Biochemist: A methionine on a helix of NusG, the bacterial transcription termination/antitermination protein, lies among the hydrophobic side chains of a 70-residue minibinder.

The target is: MPARRLEQEHWYALHCKSRHERQVDARLHVKGVLTYLAEHETVALWGARRRKVKKNLLPGYVLVRAQMNARTHLEILQTPGVVKIVGKPWPQLSWIPDEQVESLRVMLGAQLPVEEVAYWNLGDRVEVMAGPLAGLRGYVATNDHRRKRVIVSISLLRRSVAVEVEAQLLRQVEARAGLCEV

The starting binder is: GIKSIVVYNEDGNTIYIFTDEDGNETRITLEEFKRLIEEYRGRARLFAILEEDENGDPLLIFIAELLDEQ

The predicted pose of the binder on its target:
């Protein structure tokens, strides 16, 4: 049952220590583990200067493709920077379907660079200015006090979800913003 | 509005929802998704979220905003 299902190669998400994604990727590569780090170019403001940087689209995560057995599982977990494999623990494990990883790779070639510009506080009422959620309103559900991604609570796919959105794609909704829905 | 595609997993199946300029949602196929992404190459913004669902399983959602040329 579970062991047979793990004999196939699957994509797994590794939760990594903050800003260790590239190191984890490199360390797993040295071990012969196939990885995918979803990076894209973006533009960062540094004072008055604009510069291109590579950003992880999934901060804190590295994807790996493996046929999981006890040895490989331990080898991955012992890699410095790896916190856990997302999902159910060994020997069940949880994986990401192949098609979804394929679709992510397809999308990365179409992406435009974005600009980081804003800081947000917990509870701020916001509207998404761009992206597929443009025009939707919600509130900042968490903010680690930097110009990073911000968790926003919105209605998505007929369910309420906490969505991580690039901070520069949000604008604050003034107290009257709801009255301007014309 | 802006055209978009939302991609997520449900019960092991990858689901693609296209939203048109008027906000109408339509489920599309993988082949239609690939065609749209190629049509909008260099004109798409991608957002991605990885969360754990109620059962602790990975929930990967990503969204592409499809920008018309202007």
């Amino acid at each position: 049952m579970p062991a047979r299902r793990l004999e196939q190669e699957h994509w797994y998400a590794l939760h990594c220590k903050s800003r260790h994604e590239r190191q984890v990727d490199a360390r797993l590569h040295v071990k012969g583990v196939l990885t995918y780090l979803a990076e894209h170019e973006t533009v960062a403001l540094w004072g008055a200067r604009r510069r291109k940087v590579k950003k992880n689209l999934l901060p804190g995560y590295v994807l790996v493709r493996a046929q999981m057995n006890a040895r490989t599982h331990l080898e991955i977990l012992q890699t410095p920077g790896v916190v856990k494999i997302v999902g159910k623990p060994w020997p069940q494990l949880s994986w990401i379907p192949d098609e979804q990883v394929e679709s992510l790779r397809v999308m990365l070639g179409a992406q435009l660079p974005v600009e980081e510009v804003a800081y947000w506080n917990l509870g701020d009422r916001v509207e998404v200015m761009a992206g597929p959620l443009a025009g939707l309103r919600g509130y900042v559900a968490t903010n680690d006090h930097r110009r990073k991604r911000v968790i926003v609570s919105i209605s998505l796919l007929r369910r309420s979800v906490a969505v991580e959105v690039e901070a520069q794609l949000l604008r604050q909704v003034e107290a009257r913003a709801g009255l301007c829905e014309v | 509005g802006i055209k978009s595609i939302v991609v997520y997993n449900e019960d092991g199946n990858t689901i693609y929802i296209f939203t048109d300029e008027d906000g109408n949602e339509t489920r599309i196929t993988l082949e239609e998704f690939k065609r749209l992404i190629e049509e909008y190459r260099g004109r798409a913004r991608l957002f991605a979220i990885l969360e754990e669902d109620e059962n602790g399983d990975p929930l990967l959602i990503f969204i592409a905003e499809l920008l018309d040329e202007q």

Structural biologist: That is the target's Met107. Every structure here, and every gain, loss or tie in binding, is computed rather than measured.

Biochemist: Binder Ala48, on strand 4, rests against target Leu57 and Leu58. Is A48Q predicted to bind worse than the start?

Structural biologist: Yes, far worse. Glutamine hydrogen-bonds to Leu57's backbone but loses Leu58, and neighbouring packing loosens. It is probably too long and polar for this spot.

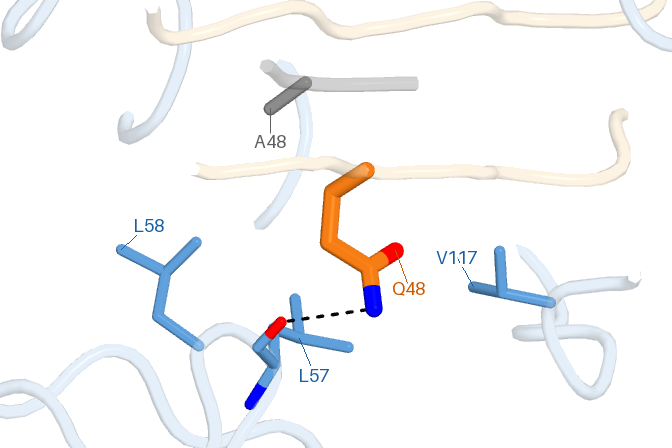
A48Q beside target Leu57, Leu58 and Val117, with the old side chain gray, the new orange and the target's residues blue. The close-ups each come from a single predicted structure, whose polar contacts are dashed; the description keeps to bonds found in a majority of the models.

Biochemist: Binder Gly56, on strand 5, grazes target Gly87 and Lys88. Does G56D damage the interface?

Structural biologist: No, predicted binding holds. The pose shifts and Asp56 hydrogen-bonds to Lys88, backbone to backbone, for no net benefit. Ties, like losses, aren't carried forward.

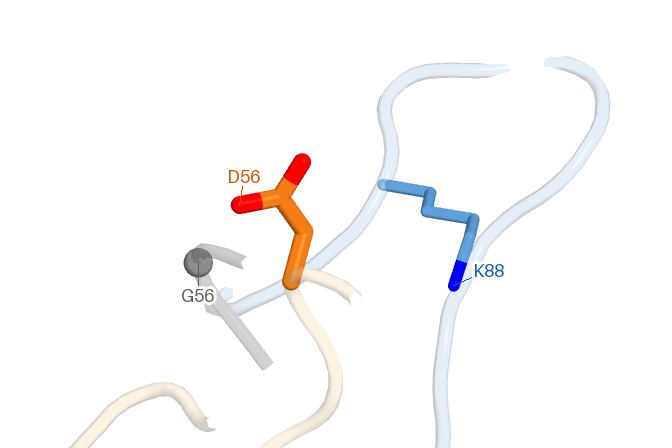
G56D beside target Lys88.

Biochemist: Back to binder Ala48, against the target's leucines. Does A48V reduce affinity?

Structural biologist: Yes, computed affinity falls. Valine keeps both leucines and reaches target Leu104, so I suspect its branched bulk fits poorly despite the extra contact.

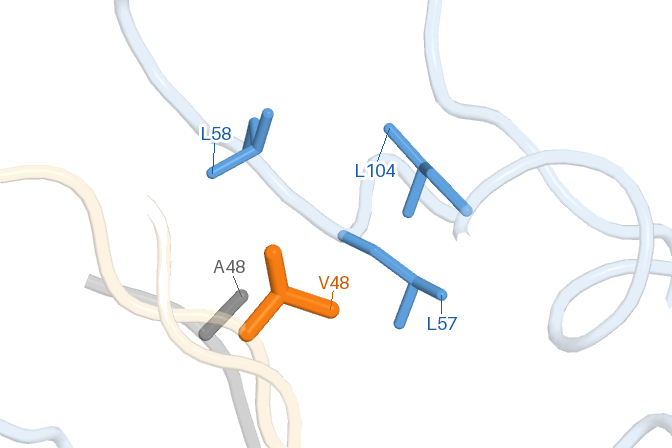
A48V among target Leu57, Leu58 and Leu104.

Biochemist: Binder Leu67, in a loop, only brushes target Leu112. What does L67V do to the strength of the complex?

Structural biologist: Nothing notable is predicted. Valine makes no lasting contact, and the position seems peripheral.

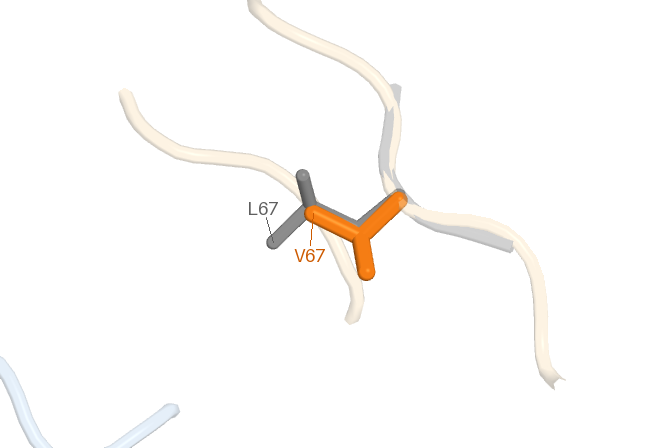
L67V, with the old binder laid onto the new pose and no target residue close enough to draw.

Biochemist: Binder Leu30, on helix 1, leans on target Glu99. Is L30E a better binder than the running best?

Structural biologist: No, it is predicted to be poorer. Glutamate still touches Glu99, and their negative charges probably repel.

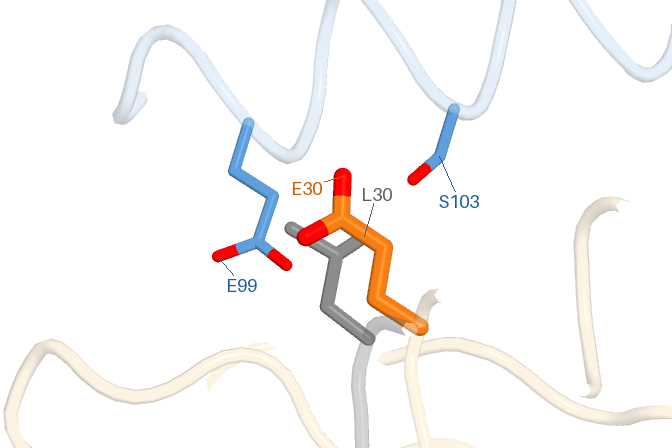
L30E beside target Glu99 and Ser103.

Biochemist: Binder Leu46, on strand 4, touches target Leu57, Met107, Leu108 and Gln111. Does binding get worse or better with L46V?

Structural biologist: Neither, by prediction. In a shifted pose, valine loses both leucines but keeps Met107 and Gln111. New backbone hydrogen bonds with target Gln111 and Ala110 may compensate.

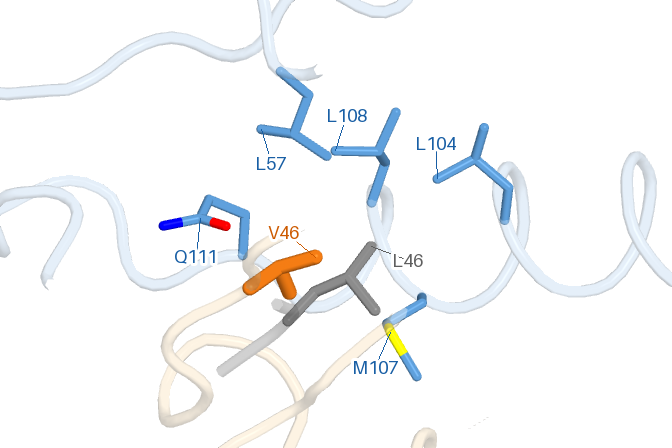
L46V among target Leu57, Met107, Leu108 and Gln111.

Biochemist: Binder Tyr16, on strand 2, lies against target Glu99 and hydrogen-bonds to it and Ser103. Is Y16Q worse at binding?

Structural biologist: No, the predictions are comparable. Glutamine keeps only the Ser103 bond, but the pose shifts and binder Asn9 and Thr14 gain interactions with target Gln100, perhaps offsetting the loss.

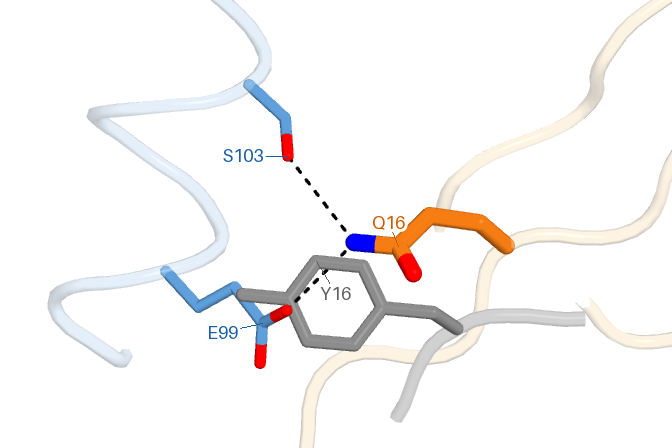
Y16Q beside target Glu99 and Ser103.

Biochemist: Binder Tyr8, on strand 1, sits against target Leu157. Does Y8W harm the interface?

Structural biologist: No, binding is expected to hold. Tryptophan leaves Leu157 and just skims target Gln100, which gains a backbone hydrogen bond with binder Asn9. The Leu157 contact seems replaceable.

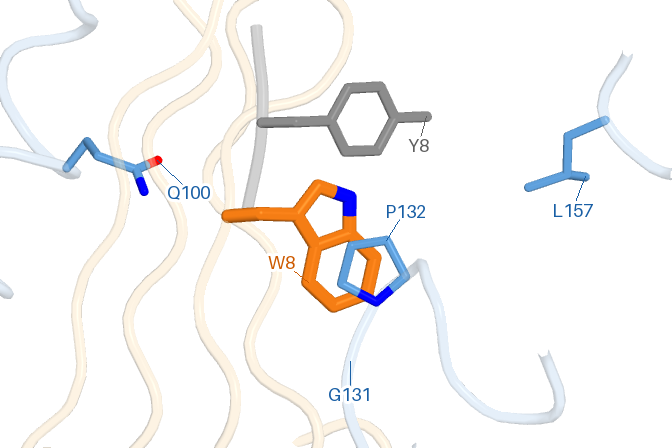
Y8W with target Gln100, Gly131, Pro132 and Leu157.

Biochemist: This step returns to binder Leu30, against target Glu99. Does L30N lower affinity?

Structural biologist: No, modelled affinity is steady. Asparagine hydrogen-bonds to Glu99, and the binder gains contacts at target Ala110 and Gln111. That suggests glutamate's problem is charge rather than polarity.

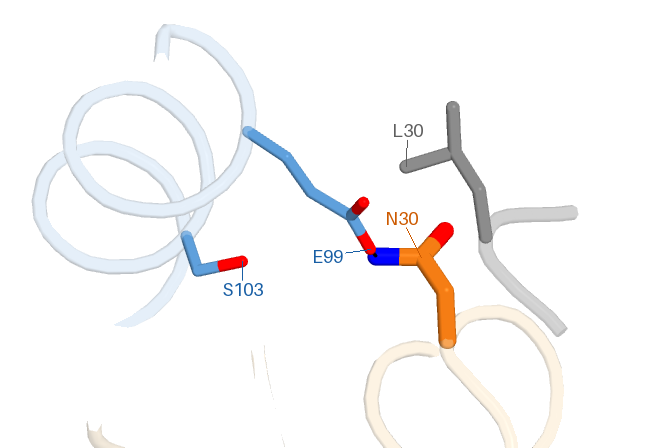
L30N beside target Glu99 and Ser103.

Biochemist: What does A48K, replacing the binder alanine against target Leu57 and Leu58, do to the complex?

Structural biologist: It greatly weakens predicted binding. Like glutamine, lysine bonds to Leu57's backbone and loses Leu58, while binder Leu46 loses target Leu108. The pose also shifts. All three replacements outsize alanine, so space is probably the limit.

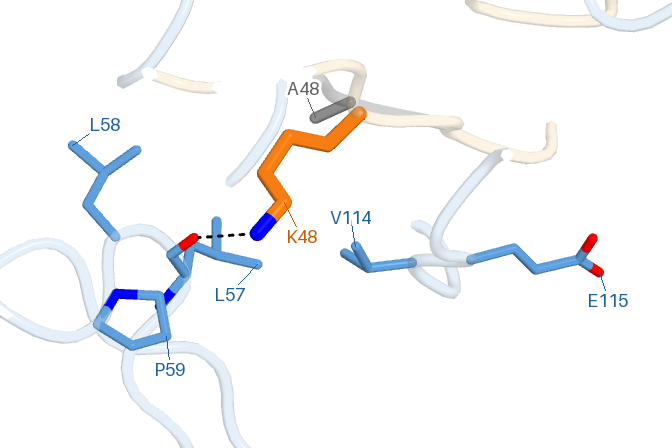
A48K near target Leu57, Leu58, Pro59 and Glu115, with the old binder laid onto the new pose.

Biochemist: Y8K replaces the binder tyrosine touching target Leu157. Does that version beat the running best?

Structural biologist: No, it is a poorer binder in the predictions. Lysine leaves Leu157 and scarcely reaches target Gln100, and binder Asn9 loses target Pro97. Since tryptophan is tolerated, the missing ring may matter.

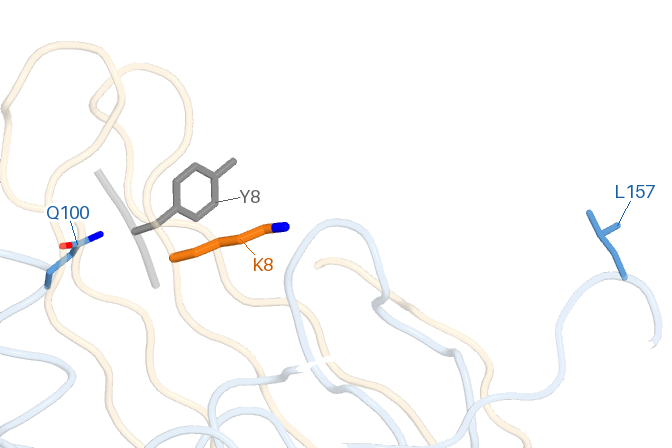
Y8K with target Gln100 and Leu157.

Biochemist: Binder Pro58, on strand 5, nestles against target Ser94 and Ile96. Is binding worse or better with P58G?

Structural biologist: Worse, as modelled. Glycine has no stable contact, and binder Asp57 stops packing against Ser94. Proline likely supplies both surface and backbone stiffness.

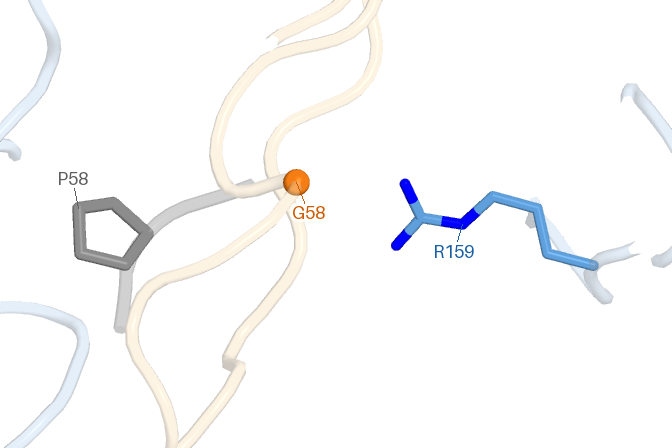
P58G with target Arg159, the old binder laid onto the new pose.

Biochemist: Binder Arg45, on strand 4, lies along target Leu112. Is R45H worse than the running best?

Structural biologist: No, computed binding is similar. Histidine has no persistent partner on the target, so arginine's contact seems dispensable.

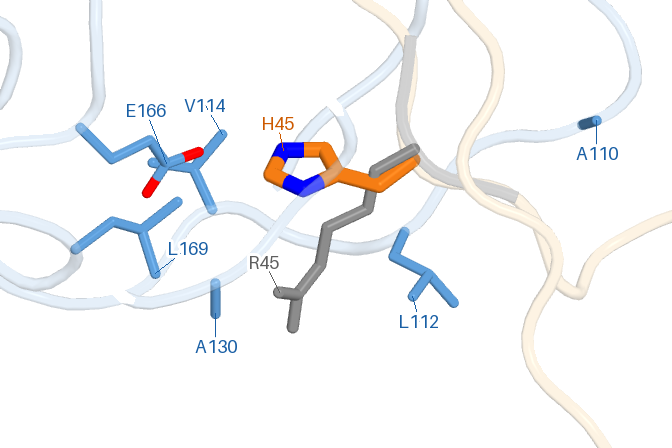
R45H with target Ala110, Leu112, Val114 and Glu166.

Biochemist: Y16H replaces the binder tyrosine that bonds to target Glu99 and Ser103. Does that damage the interface?

Structural biologist: No, predicted binding benefits, and this becomes the running best. Histidine keeps the Ser103 bond and rests on Glu99 without bonding to it. The pose shifts, binder Asn9 and Thr14 gain interactions with target Gln100, and binder Lys34 reaches target Val106. A compact ring may allow closer seating while keeping the Glu99 packing that glutamine loses.

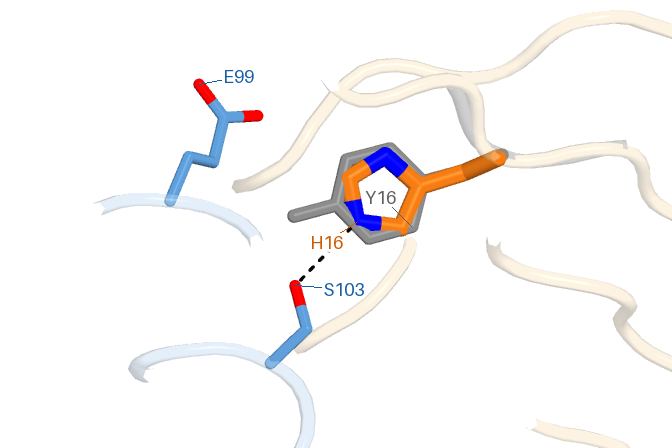
Y16H beside target Glu99 and Ser103, with the old binder laid onto the new pose.

Biochemist: With His16 in place, binder Phe62, on strand 5, touches target Gln100, Leu104 and Met107. Does F62L reduce affinity?

Structural biologist: No, predicted affinity rises, so this change is kept too. Leucine meets target Ser103, Leu104 and Met107, the pose shifts, and binder Pro58 reaches target Trp95. The smaller hydrophobic side chain probably fits the target's helix more snugly.

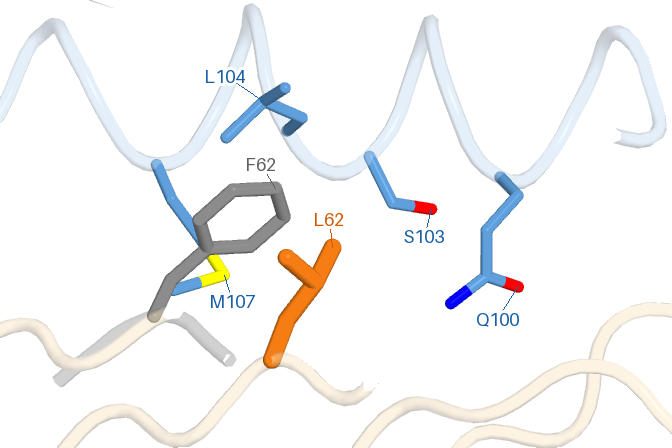
F62L among target Gln100, Ser103, Leu104 and Met107.

Biochemist: In that running best, binder Tyr8 still touches target Leu157. What does Y8M do to the complex's strength?

Structural biologist: It is predicted to weaken it. Methionine leaves Leu157 and only grazes target Gln100, which loses interactions with binder Val7, Asn9 and Thr14. An aromatic ring may help position these strands.

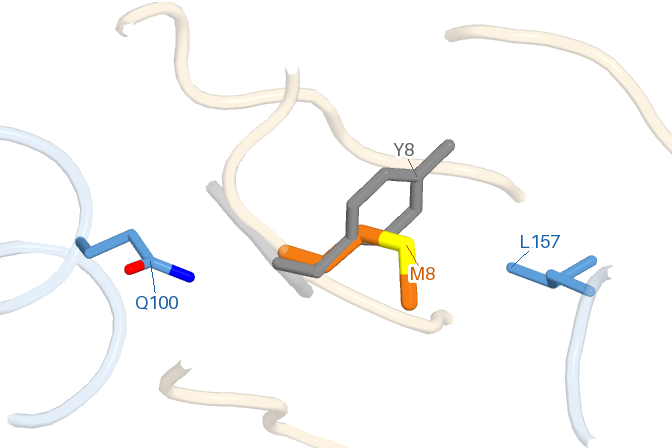
Y8M with target Gln100 and Leu157.

Biochemist: Which design is best overall?

Structural biologist: The one carrying Y16H and F62L. It is predicted to bind far better than the start, with a confidently modelled interface.

Its sequence is: GIKSIVVYNEDGNTIHIFTDEDGNETRITLEEFKRLIEEYRGRARLFAILEEDENGDPLLILIAELLDEQ

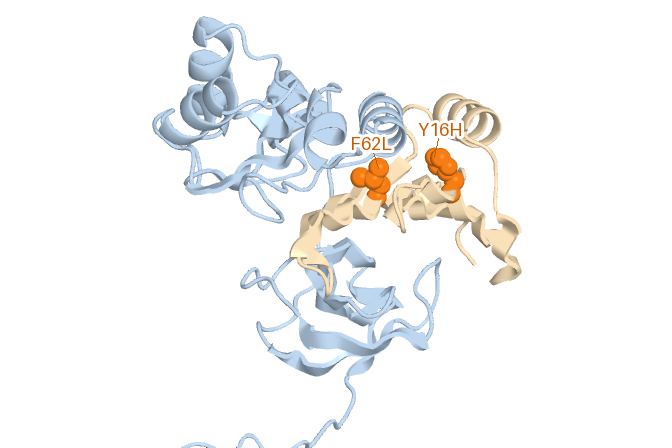
The whole final complex, target pale blue and binder pale orange, with the Y16H and F62L side chains as orange spheres.

Biochemist: So what does this target want from a binder?

Structural biologist: The predictions favor a close hydrophobic fit. Binder Phe33, Ile37, Leu46 and Leu62 surround target Met107, while binder Ala48 and Leu60 cover target Leu58. Salt bridges join binder Lys34, Glu52 and Asp57 to target Glu102, Lys84 and Lys88 respectively, though no step tests them.

On the binder, the preferences are tiny alanine at 48, leucine over phenylalanine at 62, proline at 58, an aromatic ring at 8, and compact, hydrogen-bonding histidine at 16. Position 30 accepts leucine or asparagine, and 45, 46, 56 and 67 tolerate the changes tried. The predictions argue against extra bulk at 48, negative charge at 30, glycine at 58, and lysine or methionine at 8.